# Residue replacements at the antibody interface of a hemerythrin family protein

## The surface covered and the starting template

The antibody covered a largely helical surface of the target, a hemerythrin family protein from Aliamphritea. Small aliphatic side chains alternated there with aromatic rings, histidines and acidic residues, and a short loop closed one edge. The binder was an antibody Fv, a heavy-chain and a light-chain variable domain. All structures and outcomes below were computed: they report expected changes in binding, and none was measured.

Target sequence: MEKTSDLIWQDTQHQELFRLIDKIKEDGVEADIFVRLYDYAEHHFSLEEAYMRESGYPDIESHIAAHNKFRQELTNMVTQHHDYDEVLRESLATFLSEWLKRHIWGVDKQFEAYILSSDIK

Starting binder, heavy and light chains: VH: EVQLVESGGGLVQPGGSLRLSCAASGFTLRYYFIHWVRQAPGKGLEWVARILAKFRIINYADSVKGRFTISADTSKNTAYLQMNSLRAEDTAVYYCARSLMRFGSGYFAYWGQGTLVTVSS VL: DIQMTQSPSSLSASVGDRVTITCRASQDIDSYLAWYQQKPGKAPKLLIYSAIVLQSGVPSRFSGSGSGTDFTLTISSLQPEDFATYYCQQAFELPLTFGQGTKVEIK

Folding the sequences together gives this model.
């Protein structure tokens, strides 16, 4: 039951984020799921940033900027919308899924590459 | 610039009622969790309740569930704690506190000055 | 409910000392841990969140460490204004719970 992953904690957290995103689309799911997702995303960011600092990752500032842009875009989406209805839930799920894919295959992959390079040296 | 001001504390007999207010300024209350946290004289901190008005999320500590009601009036940027069936063990300074981030929960970044509630015969 | 146990309950230290306060959770809370400072007659002040992240405006002599069940707040060089009671608080699940507090006295 083990998955192939270079950073197991990171892969585990990415999979949980996708699971929570999928739950946002489910009928009858209350806004509490959005709060759970948001808190988990912040938890994920905190761990990534801590690992980047401990390893001396030189691009930490650009990675933090990506996290801040996520916060800003998510806030804008929610504040521009009146109710926690199907339209908002679908928009959140689409935004979060697309953002998470770009984050995983972009800046998270850059950090993985840095760690692997440091271990070789 | 962010401010929270509690009011409505006082002396009340067991079984009585009080309504606490938390007037917020410097931010839009609707988008943040507002918490009530209390501190009995000479004792530690106890979380009581929270509300996120945007999504109508409300939670209570078991010790107050059924007796206390948290609410918000977003047009007045104010949260309330209606306390009924008061007991001596409810005697405490009551603080309102705002969450660190919009929609985030669990960390109390801003606090009011507190309002004292004394429940005694 | 998650119980948070702080150690020590109180301590006395001199200006310039390195002070450590520990906090133990009754179950794994990952890094969902905050530290607060409270002075007599005042509301608590957030120092650290997510176990290690320093809140804006908090002096760099404060730091946090740990994950899982064991956490530490460190004051690298104690200052006179650091005389206060310190609380840890878990943000992992409801109900949100605090440690019993650690009183730091300046000798």
């Amino acid at each position: 039951m083990e998955k192939t992953s270079d950073l197991i904690w990171q892969d585990t957290q990415h999979q949980e984020l996708f699971r929570l995103i999928d739950k946002i689309k489910e009928d009858g799911v209350e806004a509490d799921i959005f709060v759970r997702l948001y808190d988990y995303a912040e938890h994920h960011f905190s761990l990534e940033e801590a690992y980047m600092r401990e390893s001396g990752y030189p691009d930490i500032e650009s990675h933090i900027a990506a996290h801040n842009k996520f916060r800003q875009e998510l806030t804008n989406m929610v504040t521009q919308h009146h109710d926690y209805d199907e339209v908002l839930r679908e928009s959140l799920a689409t935004f979060l899924s697309e953002w998470l894919k770009r984050h995983i295959w972009g800046v998270d992959k850059q950090f993985e590459a840095y760690i692997l390079s440091s271990d070789i040296k | 610039e962010v401010q929270l001001v509690e009011s409505g504390g006082g002396l009340v007999q067991p079984g009585g009622s009080l309504r606490l207010s938390c007037a917020a300024s410097g931010f839009t209350l609707r988008y943040y969790f507002i918490h009530w946290v209390r501190q009995a004289p000479g004792k530690g901190l106890e979380w009581v309740a929270r509300i996120l008005a945007k999504f109508r999320i409300i939670n209570y500590a078991d010790s107050v569930k059924g007796r206390f009601t948290i609410s918000a009036d977003t047009s007045k940027n104010t949260a309330y704690l209606q306390m009924n069936s008061l007991r001596a063990e409810d005697t405490a300074v009551y603080y309102c506190a705002r969450s660190l981030m919009r929609f985030g929960s669990g960390y109390f970044a801003y606090w009011g000055q507190g309002t004292l509630v004394t429940v005694s015969s | 409910d998650i119980q948070m146990t702080q150690s020590p309950s109180s301590l006395s230290a001199s200006v310039g000392d390195r002070v450590t306060i520990t906090c133990r959770a009754s179950q794994d809370i990952d890094s969902y841990l905050a530290w607060y400072q409270q002075k007599p007659g005042k509301a608590p002040k957030l120092l650290i969140y997510s176990a290690i992240v320093l809140q804006s405006g908090v002096p760099s002599r404060f730091s946090g460490s740990g994950s899982g069940t064991d956490f530490t707040l460190t004051i690298s060089s104690l200052q006179p204004e650091d005389f206060a009671t310190y609380y840890c608080q878990q943000a992992f699940e409801l109900p949100l719970t605090f440690g019993q507090g650690t009183k730091v006295e300046i000798k």

Residues were numbered sequentially along each chain. In the starting template, heavy-chain F33, F55, I57 and F103 met an apolar strip of the target around A31, F34, V35 and V78. Heavy-chain S105 bonded to target D39, while light-chain D30 and Y32 met H43 and I52 met A50. Each mutant was compared with the template current at the time.

## Heavy-chain Y31→I + G104→S, light-chain S50→P

In the template, heavy-chain Y31 lay against target T79. Heavy-chain G104 only grazed Y38 and D39, and light-chain S50 only grazed S46. With these replacements, the overall complex was predicted to be just as tightly bound, and the template was kept. I31 still touched T79, S104 hydrogen-bonded to D39, and P50 reached H43, S46 and L47. The side-chain hydrogen bond from S105 to D39 disappeared, as did that from light-chain D30 to H43, so gains and losses may have offset each other.

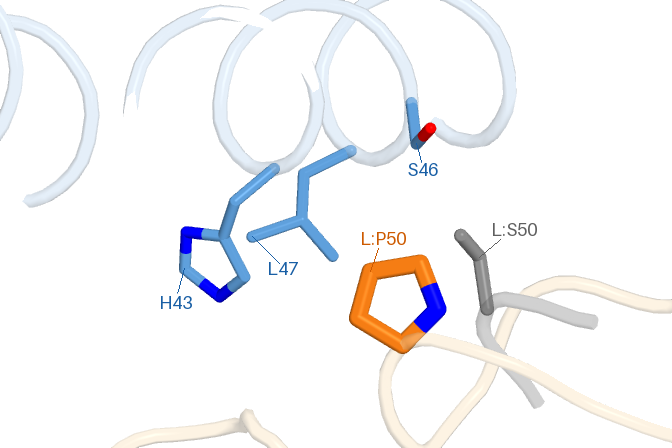
Light-chain S50→P beside target residues H43, S46 and L47, with the old side chain in gray, the new one in orange and the target in blue. In every panel, a dashed line is a polar contact in that particular model; the description keeps to bonds found in a majority of the models.

## Heavy-chain F33→W + F55→L

F33 rested on target V35, and F55 touched A31, F34, V78 and Y84. Predicted binding after F33→W + F55→L was worse than that of the template, which stayed in place. W33 kept V35, but L55 retained only F34 and Y84, and the unaltered F103 let go of F34. A likely reason was that leucine, smaller than phenylalanine and without its ring, covered less of the apolar strip.

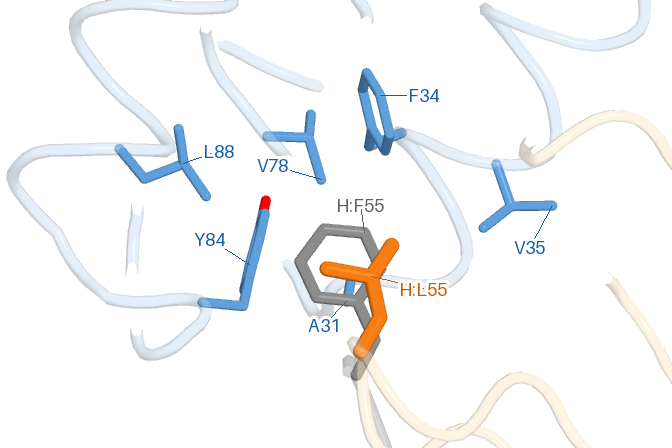
Heavy-chain F55→L with target residues A31, F34, V35, V78, Y84 and L88.

## Heavy-chain F55→P + F103→N

The same F55 was replaced again, now together with F103, which lay among target F34, Y38, T75 and V78. Applied to this binder, F55→P + F103→N was predicted to yield a far looser binder, and the template was unchanged. The mutant could not be placed reliably on the target, so no new contacts can be described. Both replacements removed an aromatic ring from an apolar area, which probably contributed.

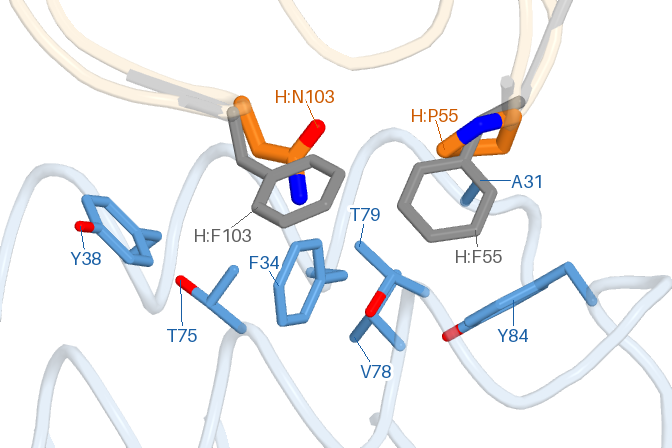
Heavy-chain F55→P and F103→N, laid onto the earlier design's pose, with target residues A31, F34, Y38, T75, V78, T79 and Y84.

## Light-chain I52→F + V53→I + L94→T

Light-chain I52 touched target A50, whereas V53 and L94 had no steady contact. With the three replacements, association with the target was predicted to deteriorate, and the template was retained. F52 touched L47 as well as A50, I53 reached S46, and T94 remained without a partner. The contacts therefore did not explain the loss.

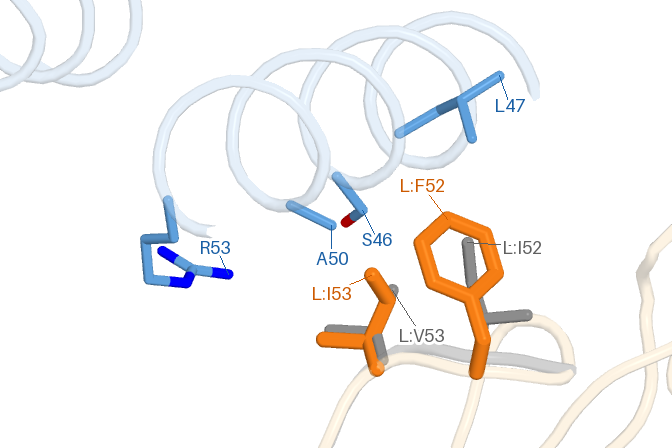
Light-chain I52→F and V53→I, with the old binder laid onto the new pose and target residues S46, L47, A50 and R53.

## Heavy-chain F33→L + F55→Y + I57→H

F33 and F55 held the contacts already described, and I57 lay against target A31 and D32. With this triple replacement, the overall complex was predicted to be much more loosely bound, so the template stood. No dependable arrangement emerged from which to read contacts. Exchanging aliphatic I57 for the more polar histidine beside A31 may have been part of the cause, but the three changes were not separated.

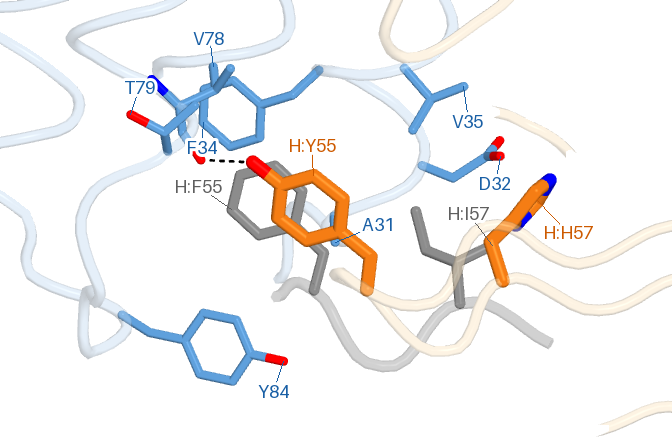
Heavy-chain F55→Y and I57→H with target residues A31, D32, F34, V35, V78, T79 and Y84.

## Heavy-chain K54→F + G104→R

The K54 side chain hydrogen-bonded to the backbone of target V78, H81 and H82 and also lay against V78; G104 only grazed Y38 and D39. Predicted binding after K54→F + G104→R was better than that of the template, and both replacements were carried forward. F54 touched V78, H81, D83, Y84 and L88. R104 formed a salt bridge with D39 and also touched E42, and its positive charge plausibly suited these acidic residues. The share owed to each replacement remained unknown.

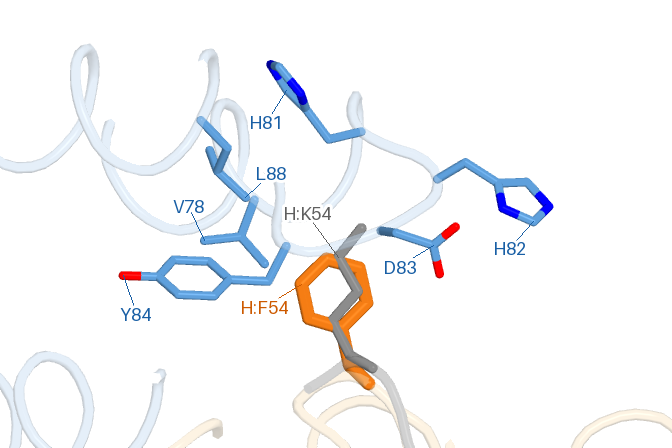
Heavy-chain K54→F with target residues V78, H81, H82, D83, Y84 and L88.

## Heavy-chain F103→L + light-chain Y32→K

In the new template, heavy-chain F103 touched target Y38, L74 and V78, and light-chain Y32 lay against Y40 and H43. Applied to this binder, F103→L + Y32→K was predicted to yield a far looser binder, and the template was kept. The model gave no trustworthy position for either new side chain. Each replacement removed an aromatic ring, a plausible common cause.

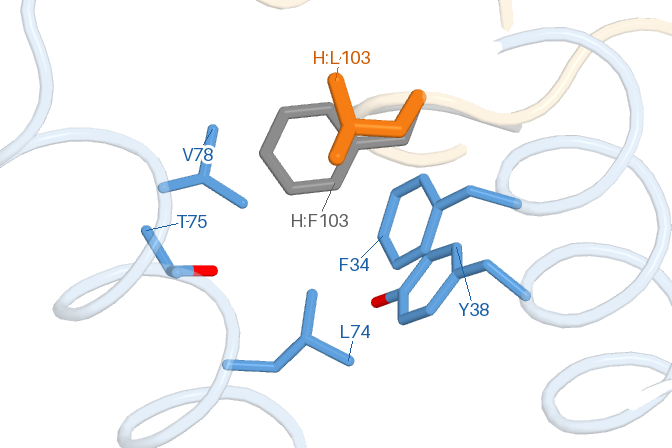
Heavy-chain F103→L, laid onto the earlier design's pose, with target residues F34, Y38, L74, T75 and V78.

## Heavy-chain I57→H + F103→M, light-chain V53→N

Heavy-chain I57 now touched target A31, D32 and V35, F103 was placed as before, and light-chain V53 touched S46. With the three replacements, association with the target was predicted to deteriorate greatly, and the template was unchanged. The interface could again not be resolved. Methionine is apolar but not aromatic, so the missing ring at position 103 may have mattered, although I57→H could equally have contributed.

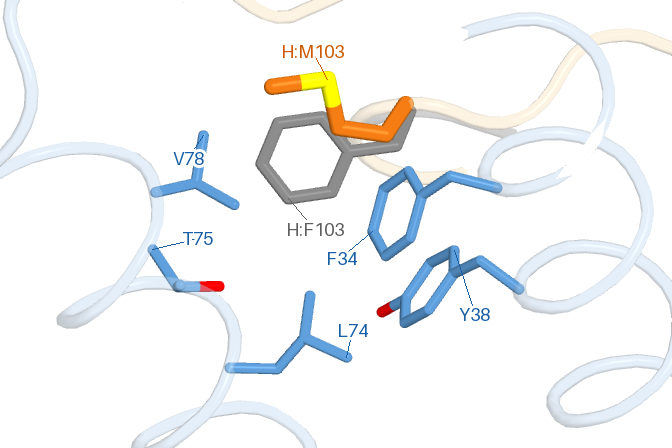
Heavy-chain F103→M, laid onto the earlier design's pose, with target residues F34, Y38, L74, T75 and V78.

## Heavy-chain F55→Y + R56→G

F55 touched target A31, F34 and Y84, and R56 formed a salt bridge with D83. With F55→Y + R56→G, the overall complex was predicted to be more loosely bound, and the template was retained. Y55 touched A31, V35 and V78, and its side chain hydrogen-bonded to the backbone of V78. G56 touched nothing steadily, and the neighboring F54 lost D83 and Y84. Removing the positive charge opposite D83 may have contributed.

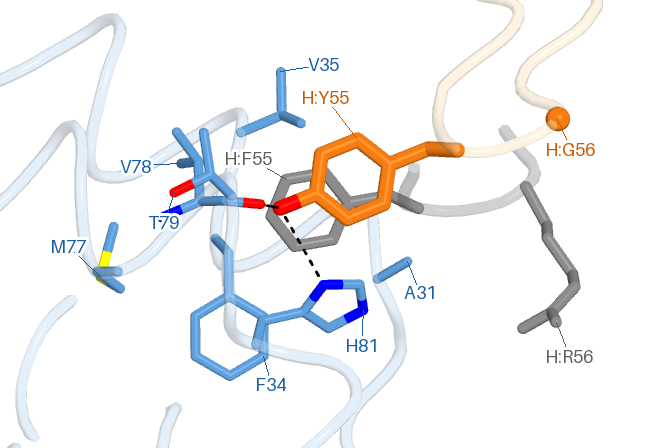
Heavy-chain F55→Y and R56→G with target residues A31, F34, V35, M77, V78, T79 and H81.

## Heavy-chain L52→Y + F54→M + I57→K

L52 only skimmed target V35, F54 spanned V78, H81, D83, Y84 and L88, and I57 touched A31, D32 and V35. Predicted binding after this triple replacement was far worse than that of the template, which remained in use. No contacts could be assigned with confidence. A charged lysine in place of isoleucine probably suited apolar A31 and V35 poorly, but the other two changes may also have contributed.

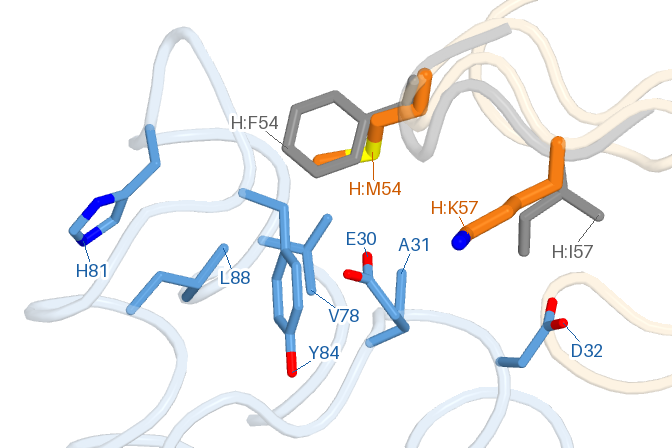
Heavy-chain F54→M and I57→K, laid onto the earlier design's pose, with target residues E30, A31, D32, V78, H81, Y84 and L88.

## Heavy-chain I58→T, light-chain Y32→F + S50→T

Heavy-chain I58 had no steady contact. Light-chain Y32 lay against target Y40 and H43, and S50 only brushed H43, S46 and L47. Applied to this binder, the three replacements were predicted to yield a tighter binder, and all were carried forward. T58 still touched nothing, F32 kept both of its neighbors, and T50 now rested firmly on H43, S46 and L47. Light-chain D30 also gained hydrogen bonds to Q13 and Y40. The slightly larger threonine may have filled its site better than serine, though its effect was not isolated.

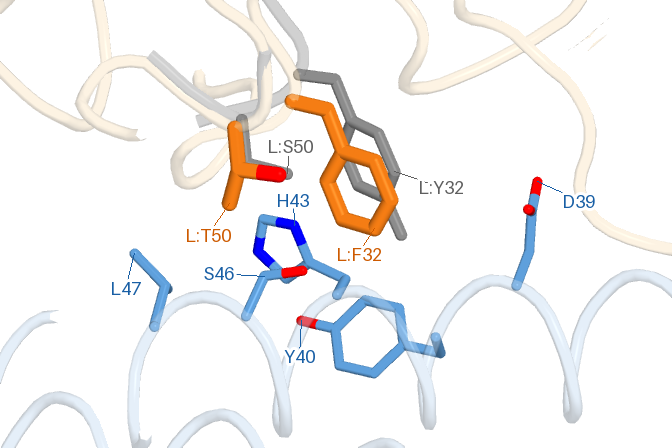
Light-chain Y32→F and S50→T with target residues D39, Y40, H43, S46 and L47.

## Light-chain T50→R + I52→P

T50 held the three contacts just described, and I52 touched target L47, A50 and Y51. With T50→R + I52→P, association with the target was predicted to deteriorate greatly, and the template was kept. The new side chains had no dependable placement. Arginine is much bulkier than threonine and charged, which may not have suited this closely contacted site; the effect of I52→P could not be separated.

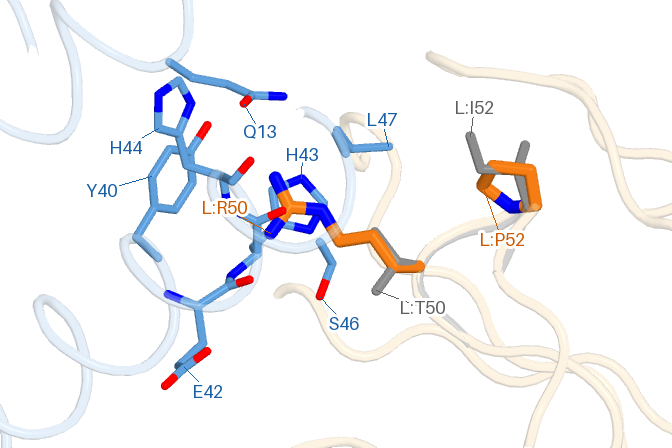
Light-chain T50→R and I52→P, laid onto the earlier design's pose, with target residues Q13, Y40, E42, H43, H44, S46 and L47.

## Heavy-chain R102→P + light-chain F32→Y

Heavy-chain R102 touched target T75, and light-chain F32 lay against Y40 and H43. With these replacements, the overall complex was predicted to be just as tightly bound, and the template did not change. P102 only grazed Y38, while Y32 kept both Y40 and H43. Hydrogen bonds from heavy-chain R104 to S46 and from light-chain D30 to Q13 were lost. Retention of an aromatic ring at light-chain position 32 may have helped to preserve binding.

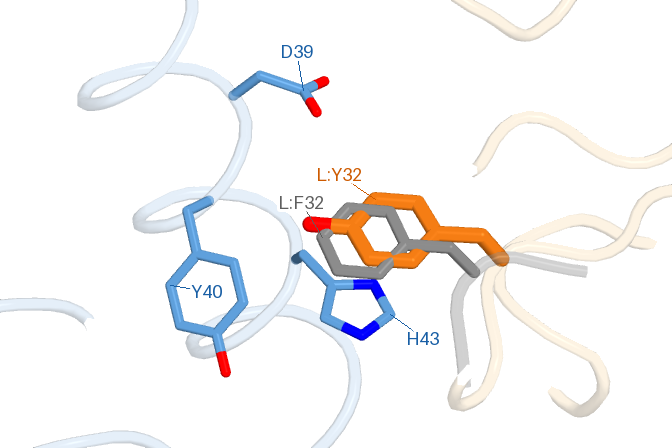
Light-chain F32→Y with target residues D39, Y40 and H43.

## Heavy-chain F54→K + R102→P

F54 covered target V78, H81, D83, Y84 and L88, and R102 touched T75. Predicted binding after F54→K + R102→P was on par with that of the template, which was retained. The K54 side chain again hydrogen-bonded to the backbone of V78, H81 and H82, and P102 only grazed Y38. Lysine's polar contacts may have made up for the lost aromatic coverage.

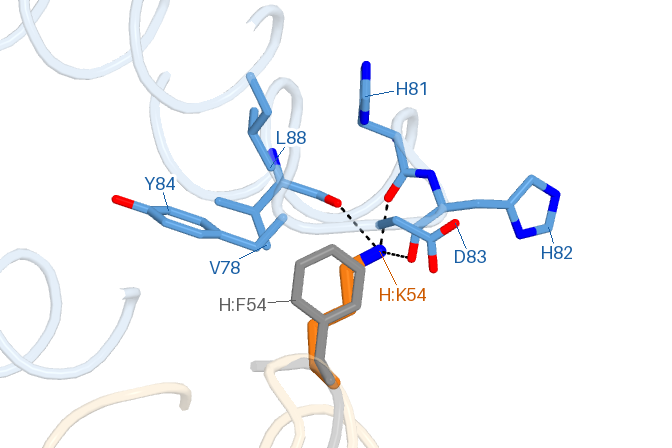
Heavy-chain F54→K with target residues V78, H81, H82, D83, Y84 and L88.

## Heavy-chain F55→Y + M101→S

F55 touched target A31 and Y84, and M101 lay against E42. Applied to this binder, F55→Y + M101→S was predicted to yield a tighter binder, and both replacements were adopted. Y55 touched A31, Y38 and Y84 and hydrogen-bonded to Y38, whereas S101 had no steady contact. The salt bridge from R56 to D83 was lost here too, so it was not indispensable. Tyrosine kept the ring and added a polar group, a plausible benefit that was not isolated from M101→S.

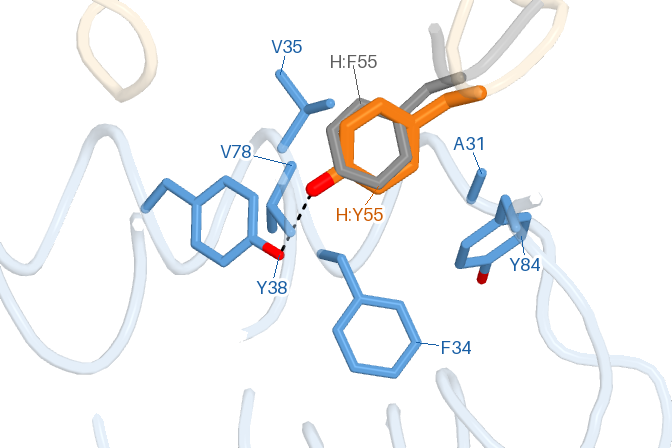
Heavy-chain F55→Y with target residues A31, F34, V35, Y38, V78 and Y84.

## The final design

The last mutant was the best overall, and its binding was predicted to be far better than that of the starting design. It carried heavy-chain K54→F, F55→Y, I58→T, M101→S and G104→R, and light-chain Y32→F and S50→T. Its modelled interface was confident, and heavy-chain R30 now formed a salt bridge with target D83.

Final binder, heavy and light chains: VH: EVQLVESGGGLVQPGGSLRLSCAASGFTLRYYFIHWVRQAPGKGLEWVARILAFYRITNYADSVKGRFTISADTSKNTAYLQMNSLRAEDTAVYYCARSLSRFRSGYFAYWGQGTLVTVSS VL: DIQMTQSPSSLSASVGDRVTITCRASQDIDSFLAWYQQKPGKAPKLLIYTAIVLQSGVPSRFSGSGSGTDFTLTISSLQPEDFATYYCQQAFELPLTFGQGTKVEIK

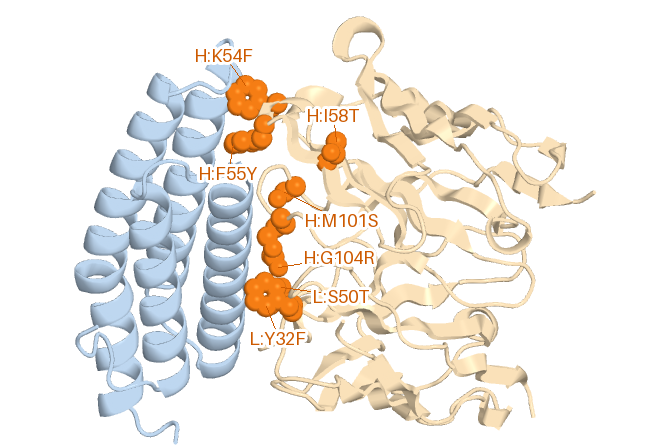
The whole final complex, with the target in pale blue, the binder in pale orange and the side chains that differ from the start as orange spheres.

## What this target wants from a binder

The predictions favored an aromatic and aliphatic core on the heavy chain. Position 103 is best left as phenylalanine: asparagine, leucine and methionine all accompanied large losses, though never alone. Isoleucine at 57 likewise looks worth keeping beside A31, since histidine and lysine appeared only in mutants that fared far worse. At 55 an aromatic ring seems preferable to leucine or proline, but tyrosine helped in only one of three combinations, so its value depends on its surroundings. Position 54 accepted phenylalanine or lysine.

Near the acidic residues D39 and E42, arginine at heavy-chain position 104 was a reasonable choice, although its benefit was never separated from that of F54. On the light chain, position 32 favored a ring, either phenylalanine or tyrosine, over lysine. Position 50 favored a compact side chain such as threonine over arginine, and isoleucine at 52 outlasted both phenylalanine and proline. The predictions thus advise against polar or charged groups facing A31 and V35, and against giving up rings at the center of the interface. Because most replacements were made together, these preferences are best tested one at a time.